Q: The target is a MerR-like DNA-binding protein from Bacteroidota, possibly just one domain of it. Target sequence: MTTFNKLYYSISEVANHFDEEVSAIRYWEKRFSILKPKKNKRGVRLFTAKDMENIEIIHYLIRVKKLTVEGAIKELELHGEKTEHKIEVLRKLKDIHSLLEKIKNKL
The starting binder is an antibody Fv, one VH paired with one VL. Starting sequences: VH: EVQLLESGGGLVQPGGSLRLSCAASGFTLSGDFVGWVRQAPGKGLEWVSSIGGLLDYTYYADSVKGRFTISRDNSKNTLYLQMNSLRAEDTAVYYCAKLYLSEEGESTFYWGQGTLVTVSS VL: DIQMTQSPSSLSASVGDRVTITCRASQYIDDFLNWYQQKPGKAPKLLIYSADSLQSGVPSRFSGSGSGTDFTLTISSLQPEDFATYYCQQDLYPLVTFGQGTKVEIK

Structure prediction before any mutation:
Amino acid sequence: MTTFNKLYYSISEVANHFDEEVSAIRYWEKRFSILKPKKNKRGVRLFTAKDMENIEIIHYLIRVKKLTVEGAIKELELHGEKTEHKIEVLRKLKDIHSLLEKIKNKL
Amino acid sequence: EVQLLESGGGLVQPGGSLRLSCAASGFTLSGDFVGWVRQAPGKGLEWVSSIGGLLDYTYYADSVKGRFTISRDNSKNTLYLQMNSLRAEDTAVYYCAKLYLSEEGESTFYWGQGTLVTVSS
Amino acid sequence: DIQMTQSPSSLSASVGDRVTITCRASQYIDDFLNWYQQKPGKAPKLLIYSADSLQSGVPSRFSGSGSGTDFTLTISSLQPEDFATYYCQQDLYPLVTFGQGTKVEIK
Repeated sequence: MTTFNKLYYSISEVANHFDEEVSAIRYWEKRFSILKPKKNKRGVRLFTAKDMENIEIIHYLIRVKKLTVEGAIKELELHGEKTEHKIEVLRKLKDIHSLLEKIKNKL
Repeated sequence: EVQLLESGGGLVQPGGSLRLSCAASGFTLSGDFVGWVRQAPGKGLEWVSSIGGLLDYTYYADSVKGRFTISRDNSKNTLYLQMNSLRAEDTAVYYCAKLYLSEEGESTFYWGQGTLVTVSS
Repeated sequence: DIQMTQSPSSLSASVGDRVTITCRASQYIDDFLNWYQQKPGKAPKLLIYSADSLQSGVPSRFSGSGSGTDFTLTISSLQPEDFATYYCQQDLYPLVTFGQGTKVEIK
């Protein structure tokens, strides 16, 4: 489960959170229309909670569902850009994360 | 144009309840960071609650935790503050505020005009 | 929670004086600091955002500086309409916090 203790995150904080390279996050920004973080005057990306939630969806499609980037884009075009669908997916991912934390604590 | 209009303030007895509403226009409320700020007569500004993200992550000041509940209804584009177990020290003007992040990444807040809540015997 | 400490709590100055108000954050907040002006019976009005950026329609006699934990609001030549209370506010953390305010009184 994602817990947000700041209003804005840097790309390095995002990459660390998802156990991804900064270059992967930049590539997803380039390829996925749902991921459009604003940049400040210095060109530094500012990731909000909403941006982090969109990355969670992208991360799931690529790393858990094992879709190609093209496949994940098509999946989002068909189903995943509607607000209600994003919420449903995010709730399921939150439940999975909670279950995994319980399993981890029993090991 | 972003507009925030608070309503639901009034006079209530200690221990009572009140629900504030903030009607939003000019943006879709879902996913945005918004909150409630209050100012007691002659006192400073206090941020009491916030909600953000698509999963509605909520935050509360210690002074209101357990008594106030922030929520929003995306179909009505409206933010709520349910205030229970009200105390005299909750007397304040309550403002709705919305985070605005410009295309240049400049972070500010838009404010409503406020609604007065008076808690007295 | 981030504490924001303003100094002074109040001051009196003459028209034309240079006025300086300081704000200190209990933790690093980069440039995520706003300054507000509030007149009696009115909602707060944004003056400065991102520590040093002047909001549209705000007179150029207002300026902001600082980053990290120490910030300053300056009024270069105080005017009669500047009688008000001034607040700093951090917006890096999701329970947003304000300084306690500085009341500026015109002699």
Which part of the target does it face, and how solid is the evidence?

A: MerR-family proteins are typically DNA-binding transcription regulators. The site joins the N-terminal stretch M1 to Y8, the loop around K38 to R42, and two helical stretches, A49 to N54 and T83 to K94. It mixes greasy residues (F4, L7, Y8, L46, L90) with many lysines. Structures and outcomes here are all computed; nothing has been measured at the bench. Residues are numbered sequentially along each chain.

Q: Take VH G31V in CDR-H1. What does it do?

A: It is predicted to bind worse than the starting design, which remains the template. G31 only grazes the target's K50, while V31 makes real contact with it. That added contact doesn't explain the loss; perhaps a greasy side chain gains little beside a charged lysine.

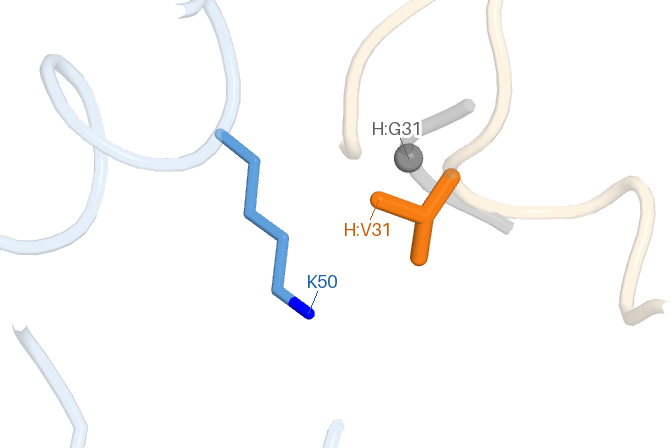
Close-up of VH G31V with the target's K50; the old side chain is gray, the new one orange and the target blue. Throughout, dashed lines are the polar contacts of just the one model drawn; the discussion ignores those that don't recur across predictions.

Q: And S30M in CDR-H1 together with Y57G in CDR-H2, both in VH?

A: A large predicted loss, so the template stands. S30 lies lightly against the target's K50 and T83, and M30 holds no steady contact. Y57 covers the target's F4, and G57 touches nothing. Nearby, VH L54 loses its contact with the target's K86, and VH L55 its backbone H-bond to E53. Glycine has no side chain to cover F4, a likely part of the cost, though the two edits aren't separated.

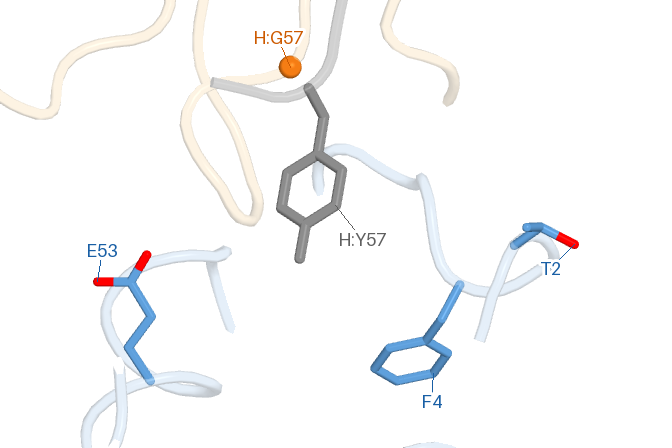
Close-up of VH Y57G with the target's T2, F4 and E53.

Q: What about VH L54S with VL L92A?

A: This candidate comes out far behind in the prediction, and the template is unchanged. In the template, VH L54 lies against the target's E53, K86 and L90 and makes a backbone H-bond to E53. VL L92 covers the target's K6 and pairs backbone to backbone with L7. The candidate's modelled pose is too uncertain to read contacts from. Both edits shrink a greasy side chain, which may weaken the hold, but the shares can't be split.

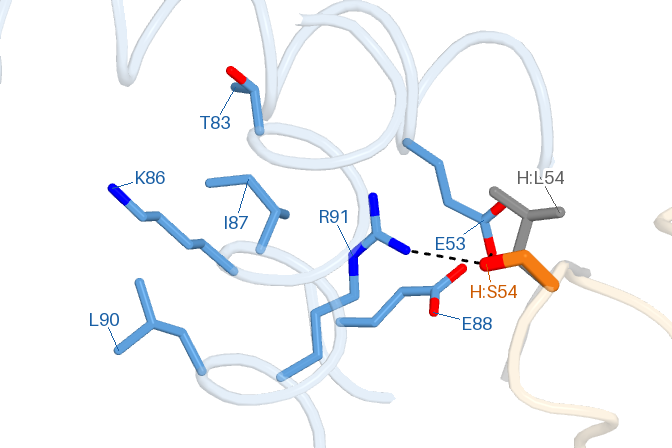
Close-up of VH L54S with the target's E53, T83, K86, I87, E88, L90 and R91.

Q: Next, VL P94V in CDR-L3, on its own?

A: It is expected to enhance affinity, and V94 joins the template. P94 touches the target's N5, K6 and L7; V94 keeps all three and adds a backbone-to-backbone H-bond with N5. Proline's ring limits backbone hydrogen bonding, so valine probably lifts that limit. Elsewhere, VH Y57 gains contact and an H-bond with the target's E53, and VH L99 reaches L7.

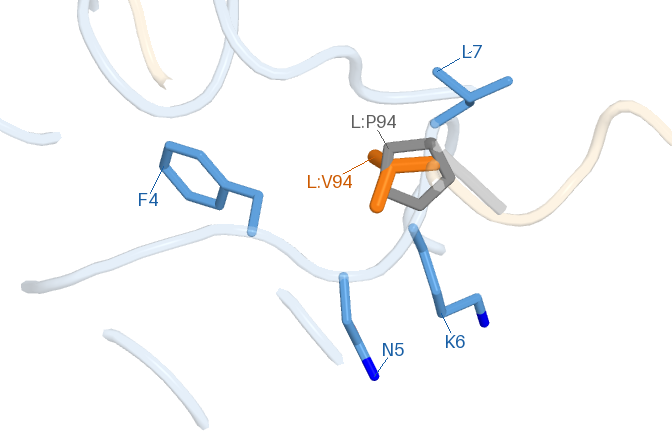
Close-up of VL P94V with the target's F4, N5, K6 and L7.

Q: Onto that template, put VH Y59N, L101T and E104R. Better or worse?

A: Worse: the trio is predicted to destabilize the complex, and none of it is kept. Y59 contacts the target's F4 and H-bonds to its backbone, whereas N59 only grazes it. T101 keeps L101's contacts with the target's Y8 and K38 and adds H-bonds to both. R104, like E104, sits lightly by the target's K39, N40 and K41. Swapping an acid for a base beside lysines is a plausible penalty, but the edits came together.

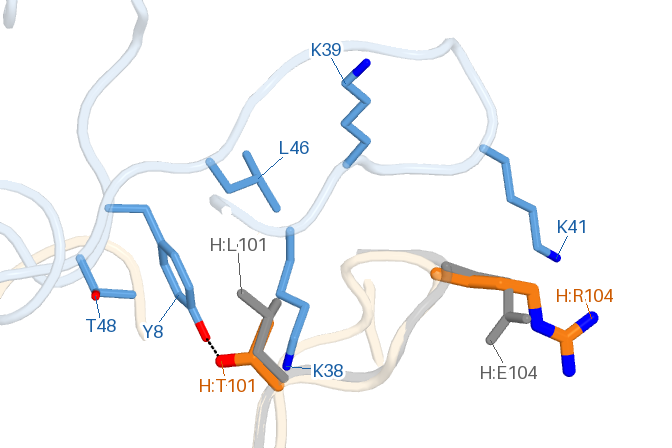
Close-up of VH L101T and E104R with the target's Y8, K38, K39, K41, L46 and T48.

Q: How do VH L55F, L101F and G105L fare?

A: Affinity is expected to fall sharply, and the template holds. It has L55 against the target's L90 with a backbone H-bond to E53, L101 against Y8 and K38, and G105 paired backbone to backbone with K39. The candidate yields no trustworthy pose, so its contacts can't be compared. All three edits add bulk, and the interface may lack room for it.

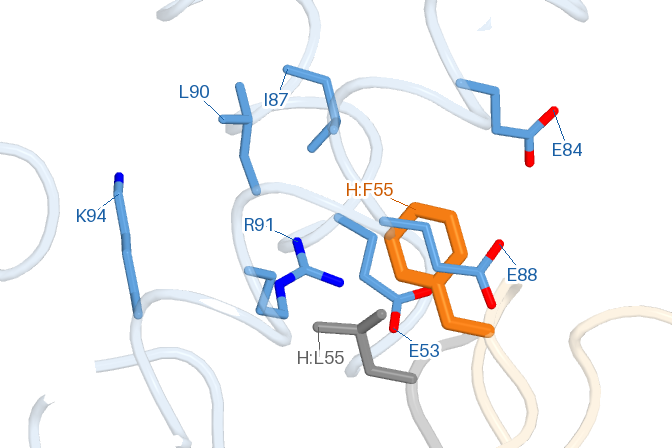
Close-up of VH L55F with the target's E53, E84, I87, E88, L90, R91 and K94.

Q: Then VH L99I and E103I with VL L92R?

A: Another large predicted loss; the template stays put. I99 drops L99's contact with the target's L7 and only grazes Y8. E103 has a salt bridge with the target's K38, which I103 can't form. VL R92 gains a salt bridge with the target's E13 but sits near K6, which has the same charge. VH D32's salt bridge with the target's K50 also goes. Losing the acid at 103 is one likely cost among several changes.

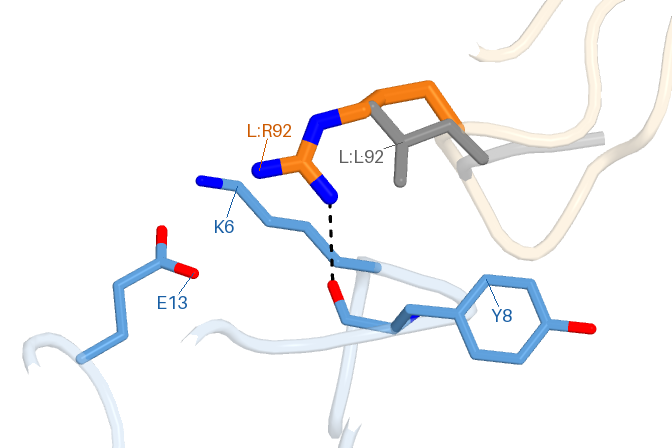
Close-up of VL L92R with the target's K6, Y8 and E13.

Q: What if VH E103 becomes aspartate instead, E103D alone?

A: The prediction barely moves, so the template keeps E103. D103 gives up some contact with the target's K38 but retains the salt bridge. Both residues are acidic, which probably explains the near tie.

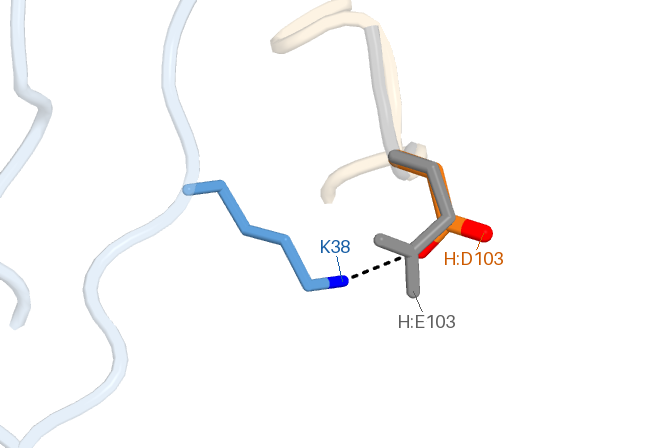
Close-up of VH E103D with the target's K38.

Q: Does adding VL Y93M to VH E103D change that?

A: No, the pair also comes out level with the template, which is retained. D103 again keeps its salt bridge with the target's K38. Y93 lies on the target's K6, and M93 covers both N5 and K6. Around them, VL D52 gains a salt bridge with the target's K41 while VH E106 loses one. Methionine is also large and greasy, so it may cover this spot about as well.

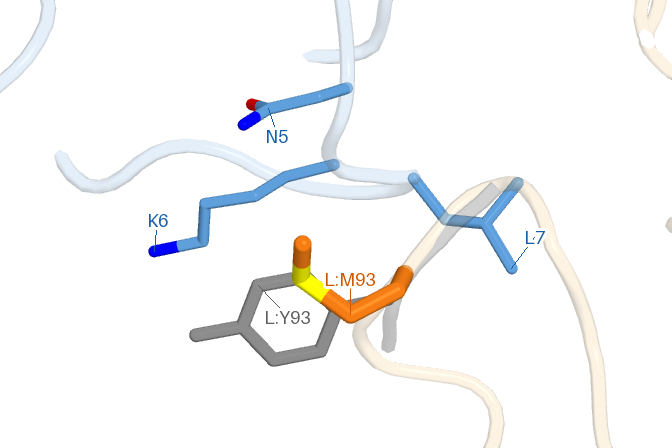
Close-up of VL Y93M with the target's N5, K6 and L7.

Q: And VL Y93M with V94P, which brings back the original proline?

A: The complex is predicted to be strongly destabilized, so V94 stays in the template. P94 loses the backbone H-bond with the target's N5 and the contact with L7. M93 now touches N5 but not K6. VH D32 also loses its salt bridge with the target's K50. Proline is the likelier culprit, since P94V alone helps and Y93M sits in a level candidate, but this pairing doesn't prove it.

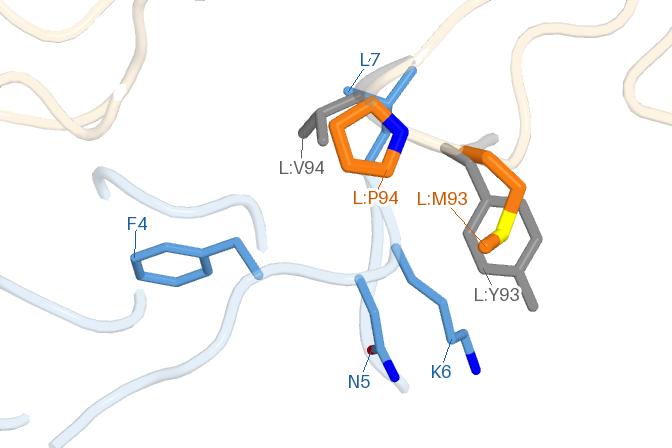
Close-up of VL V94P and Y93M with the target's F4, N5, K6 and L7.

Q: Consider VH G52I in CDR-H2 with VL D91L in CDR-L3.

A: This one comes out ahead in the prediction, and both edits enter the template. G52 has no steady contact, while I52 lies against the target's A49. VL L91 still only grazes the target's L7 and Y8, as D91 does. VH L55 gains contact with the target's I87, though VH Y57 loses its contact and H-bond with E53. Isoleucine's greasy surface against A49 plausibly helps, but D91L's share is unknown.

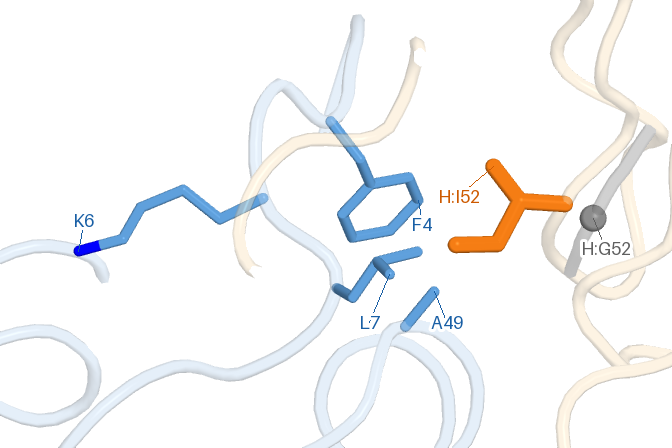
Close-up of VH G52I with the target's F4, K6, L7 and A49.

Q: Now VH G53R and L101T with VL S53D?

A: The prediction is far worse, and the template is kept. VH R53 contacts the target's E53, which G53 merely grazes. T101 gains an H-bond to the target's Y8 but loses contact with L46. VL D53 trades an H-bond with the target's K41 for a salt bridge. Against those gains, VH D32 loses its salt bridge with the target's K50, an attraction between opposite charges that is probably missed. No single edit can be blamed.

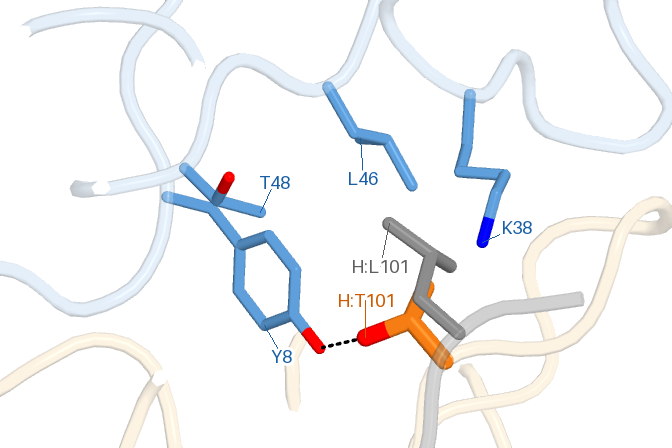
Close-up of VH L101T with the target's Y8, K38, L46 and T48.

Q: Would asparagine suit that glycine position better: VH G53N, with S102D?

A: This pair is also predicted to bind much worse, leaving the template as it was. N53 contacts the target's A49 and E53, both only grazed by G53, and D102 adds a backbone H-bond to K38. VH L101 loses contact with the target's L46, and VH S30 its backbone H-bond to K50. These shifts don't account for so large a drop.

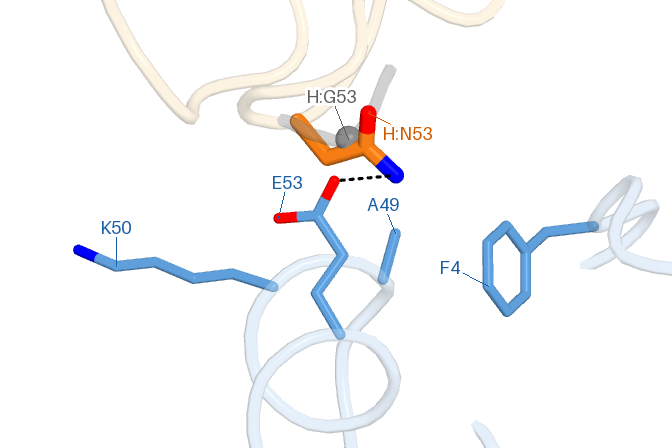
Close-up of VH G53N with the target's F4, A49, K50 and E53.

Q: What of VH L54S again, now with Y59W and S107Y?

A: A steep predicted loss, with no change to the template. S54 keeps the backbone H-bond to the target's E53 and adds a side-chain one, but gives up contact with K86 and L90. W59 loses Y59's H-bond to the backbone of the target's F4. Y107 loses S107's H-bond to the target's Y8, though it reaches L46. Serine is probably too small and polar to cover L90, but three edits share the result.

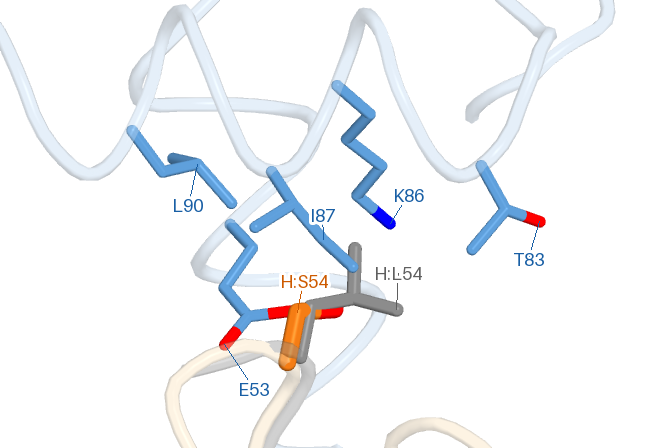
Close-up of VH L54S with the target's E53, T83, K86, I87 and L90.

Q: And VH L54Y with E103D, plus VL L95P?

A: The trio is predicted to stabilize the complex, and all three edits are carried forward. Y54 keeps L54's contacts with the target's E53, K86 and L90, adds K50 and T83, and H-bonds to K86. D103 forms a salt bridge with the target's K38, which E103 only grazes in this template. VL position 95 has no steady contact either way. Tyrosine's larger, aromatic side chain with a polar hydroxyl likely suits this mixed patch, though the edits aren't isolated.

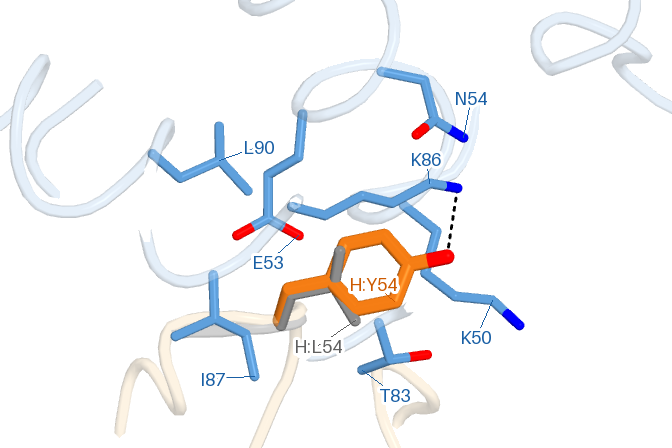
Close-up of VH L54Y with the target's K50, E53, N54, T83, K86, I87 and L90.

Q: Finally for comparison, VH S102Y and E104W with VL Y93Q?

A: It falls far behind in the prediction, so the template is unchanged. Y102 and W104 gain contact with the target's K38 and K41, and VL Q93 stays on K6. Meanwhile VH I52 loses the target's F4, and VH Y57 loses T2 and its H-bond to the backbone of M1. Removing E104's negative charge near lysines may contribute, but the edits can't be separated.

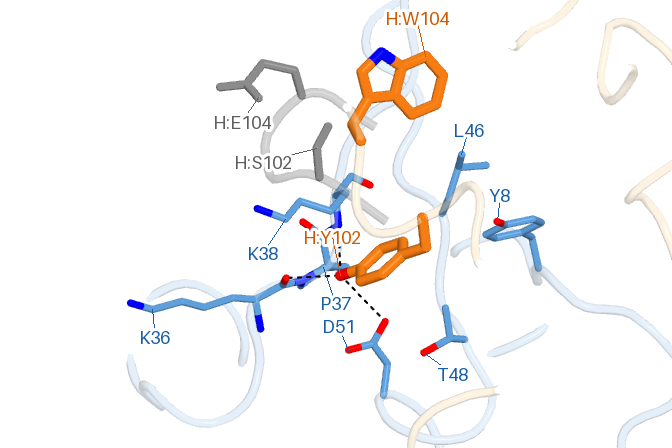
Close-up of VH S102Y and E104W with the target's Y8, K36, P37, K38, L46, T48 and D51, the old binder laid onto the new pose.

Q: Which design stands best overall?

A: The one carrying VH G52I, L54Y and E103D with VL D91L, P94V and L95P. It shows a large predicted gain over the start. Final sequences: VH: EVQLLESGGGLVQPGGSLRLSCAASGFTLSGDFVGWVRQAPGKGLEWVSSIIGYLDYTYYADSVKGRFTISRDNSKNTLYLQMNSLRAEDTAVYYCAKLYLSDEGESTFYWGQGTLVTVSS VL: DIQMTQSPSSLSASVGDRVTITCRASQYIDDFLNWYQQKPGKAPKLLIYSADSLQSGVPSRFSGSGSGTDFTLTISSLQPEDFATYYCQQLLYVPVTFGQGTKVEIK

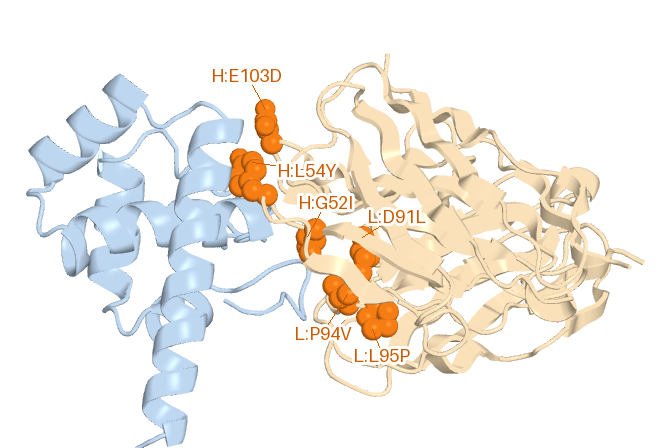
The whole final complex, target pale blue and binder pale orange, with side chains that differ from the start as orange spheres.

Q: So what does this target want from a binder?

A: The predictions favor a large side chain at VH 54 that can cover the target's E53, K86 and L90. Tyrosine appears in a winning trio, while serine appears in two heavy losses. Isoleucine at VH 52 looks useful against A49, though it arrived with VL D91L. At VL 94, valine is favored over proline, the clearest single-edit gain.

Near the target's K38, VH 103 wants an acid: glutamate and aspartate come out level when swapped alone, and isoleucine sits in a losing group. Keeping glutamate at VH 104 seems prudent, since arginine and tryptophan both appear in losing groups. VH D32 and VL D30 and D31 offer acids to the target's K50 and R42, but no edit tests them.

Leucine at VH 101 and VL 92, and tyrosine at VH 57, look worth keeping, as every replacement sits in a losing group. VL 93 seems more forgiving, with methionine in a level pair. Glycine is favored at VH 31, where valine alone does worse, and probably at VH 53, where arginine and asparagine both accompany large losses. Above all, avoid judging an edit by one new contact: several losing candidates gain some.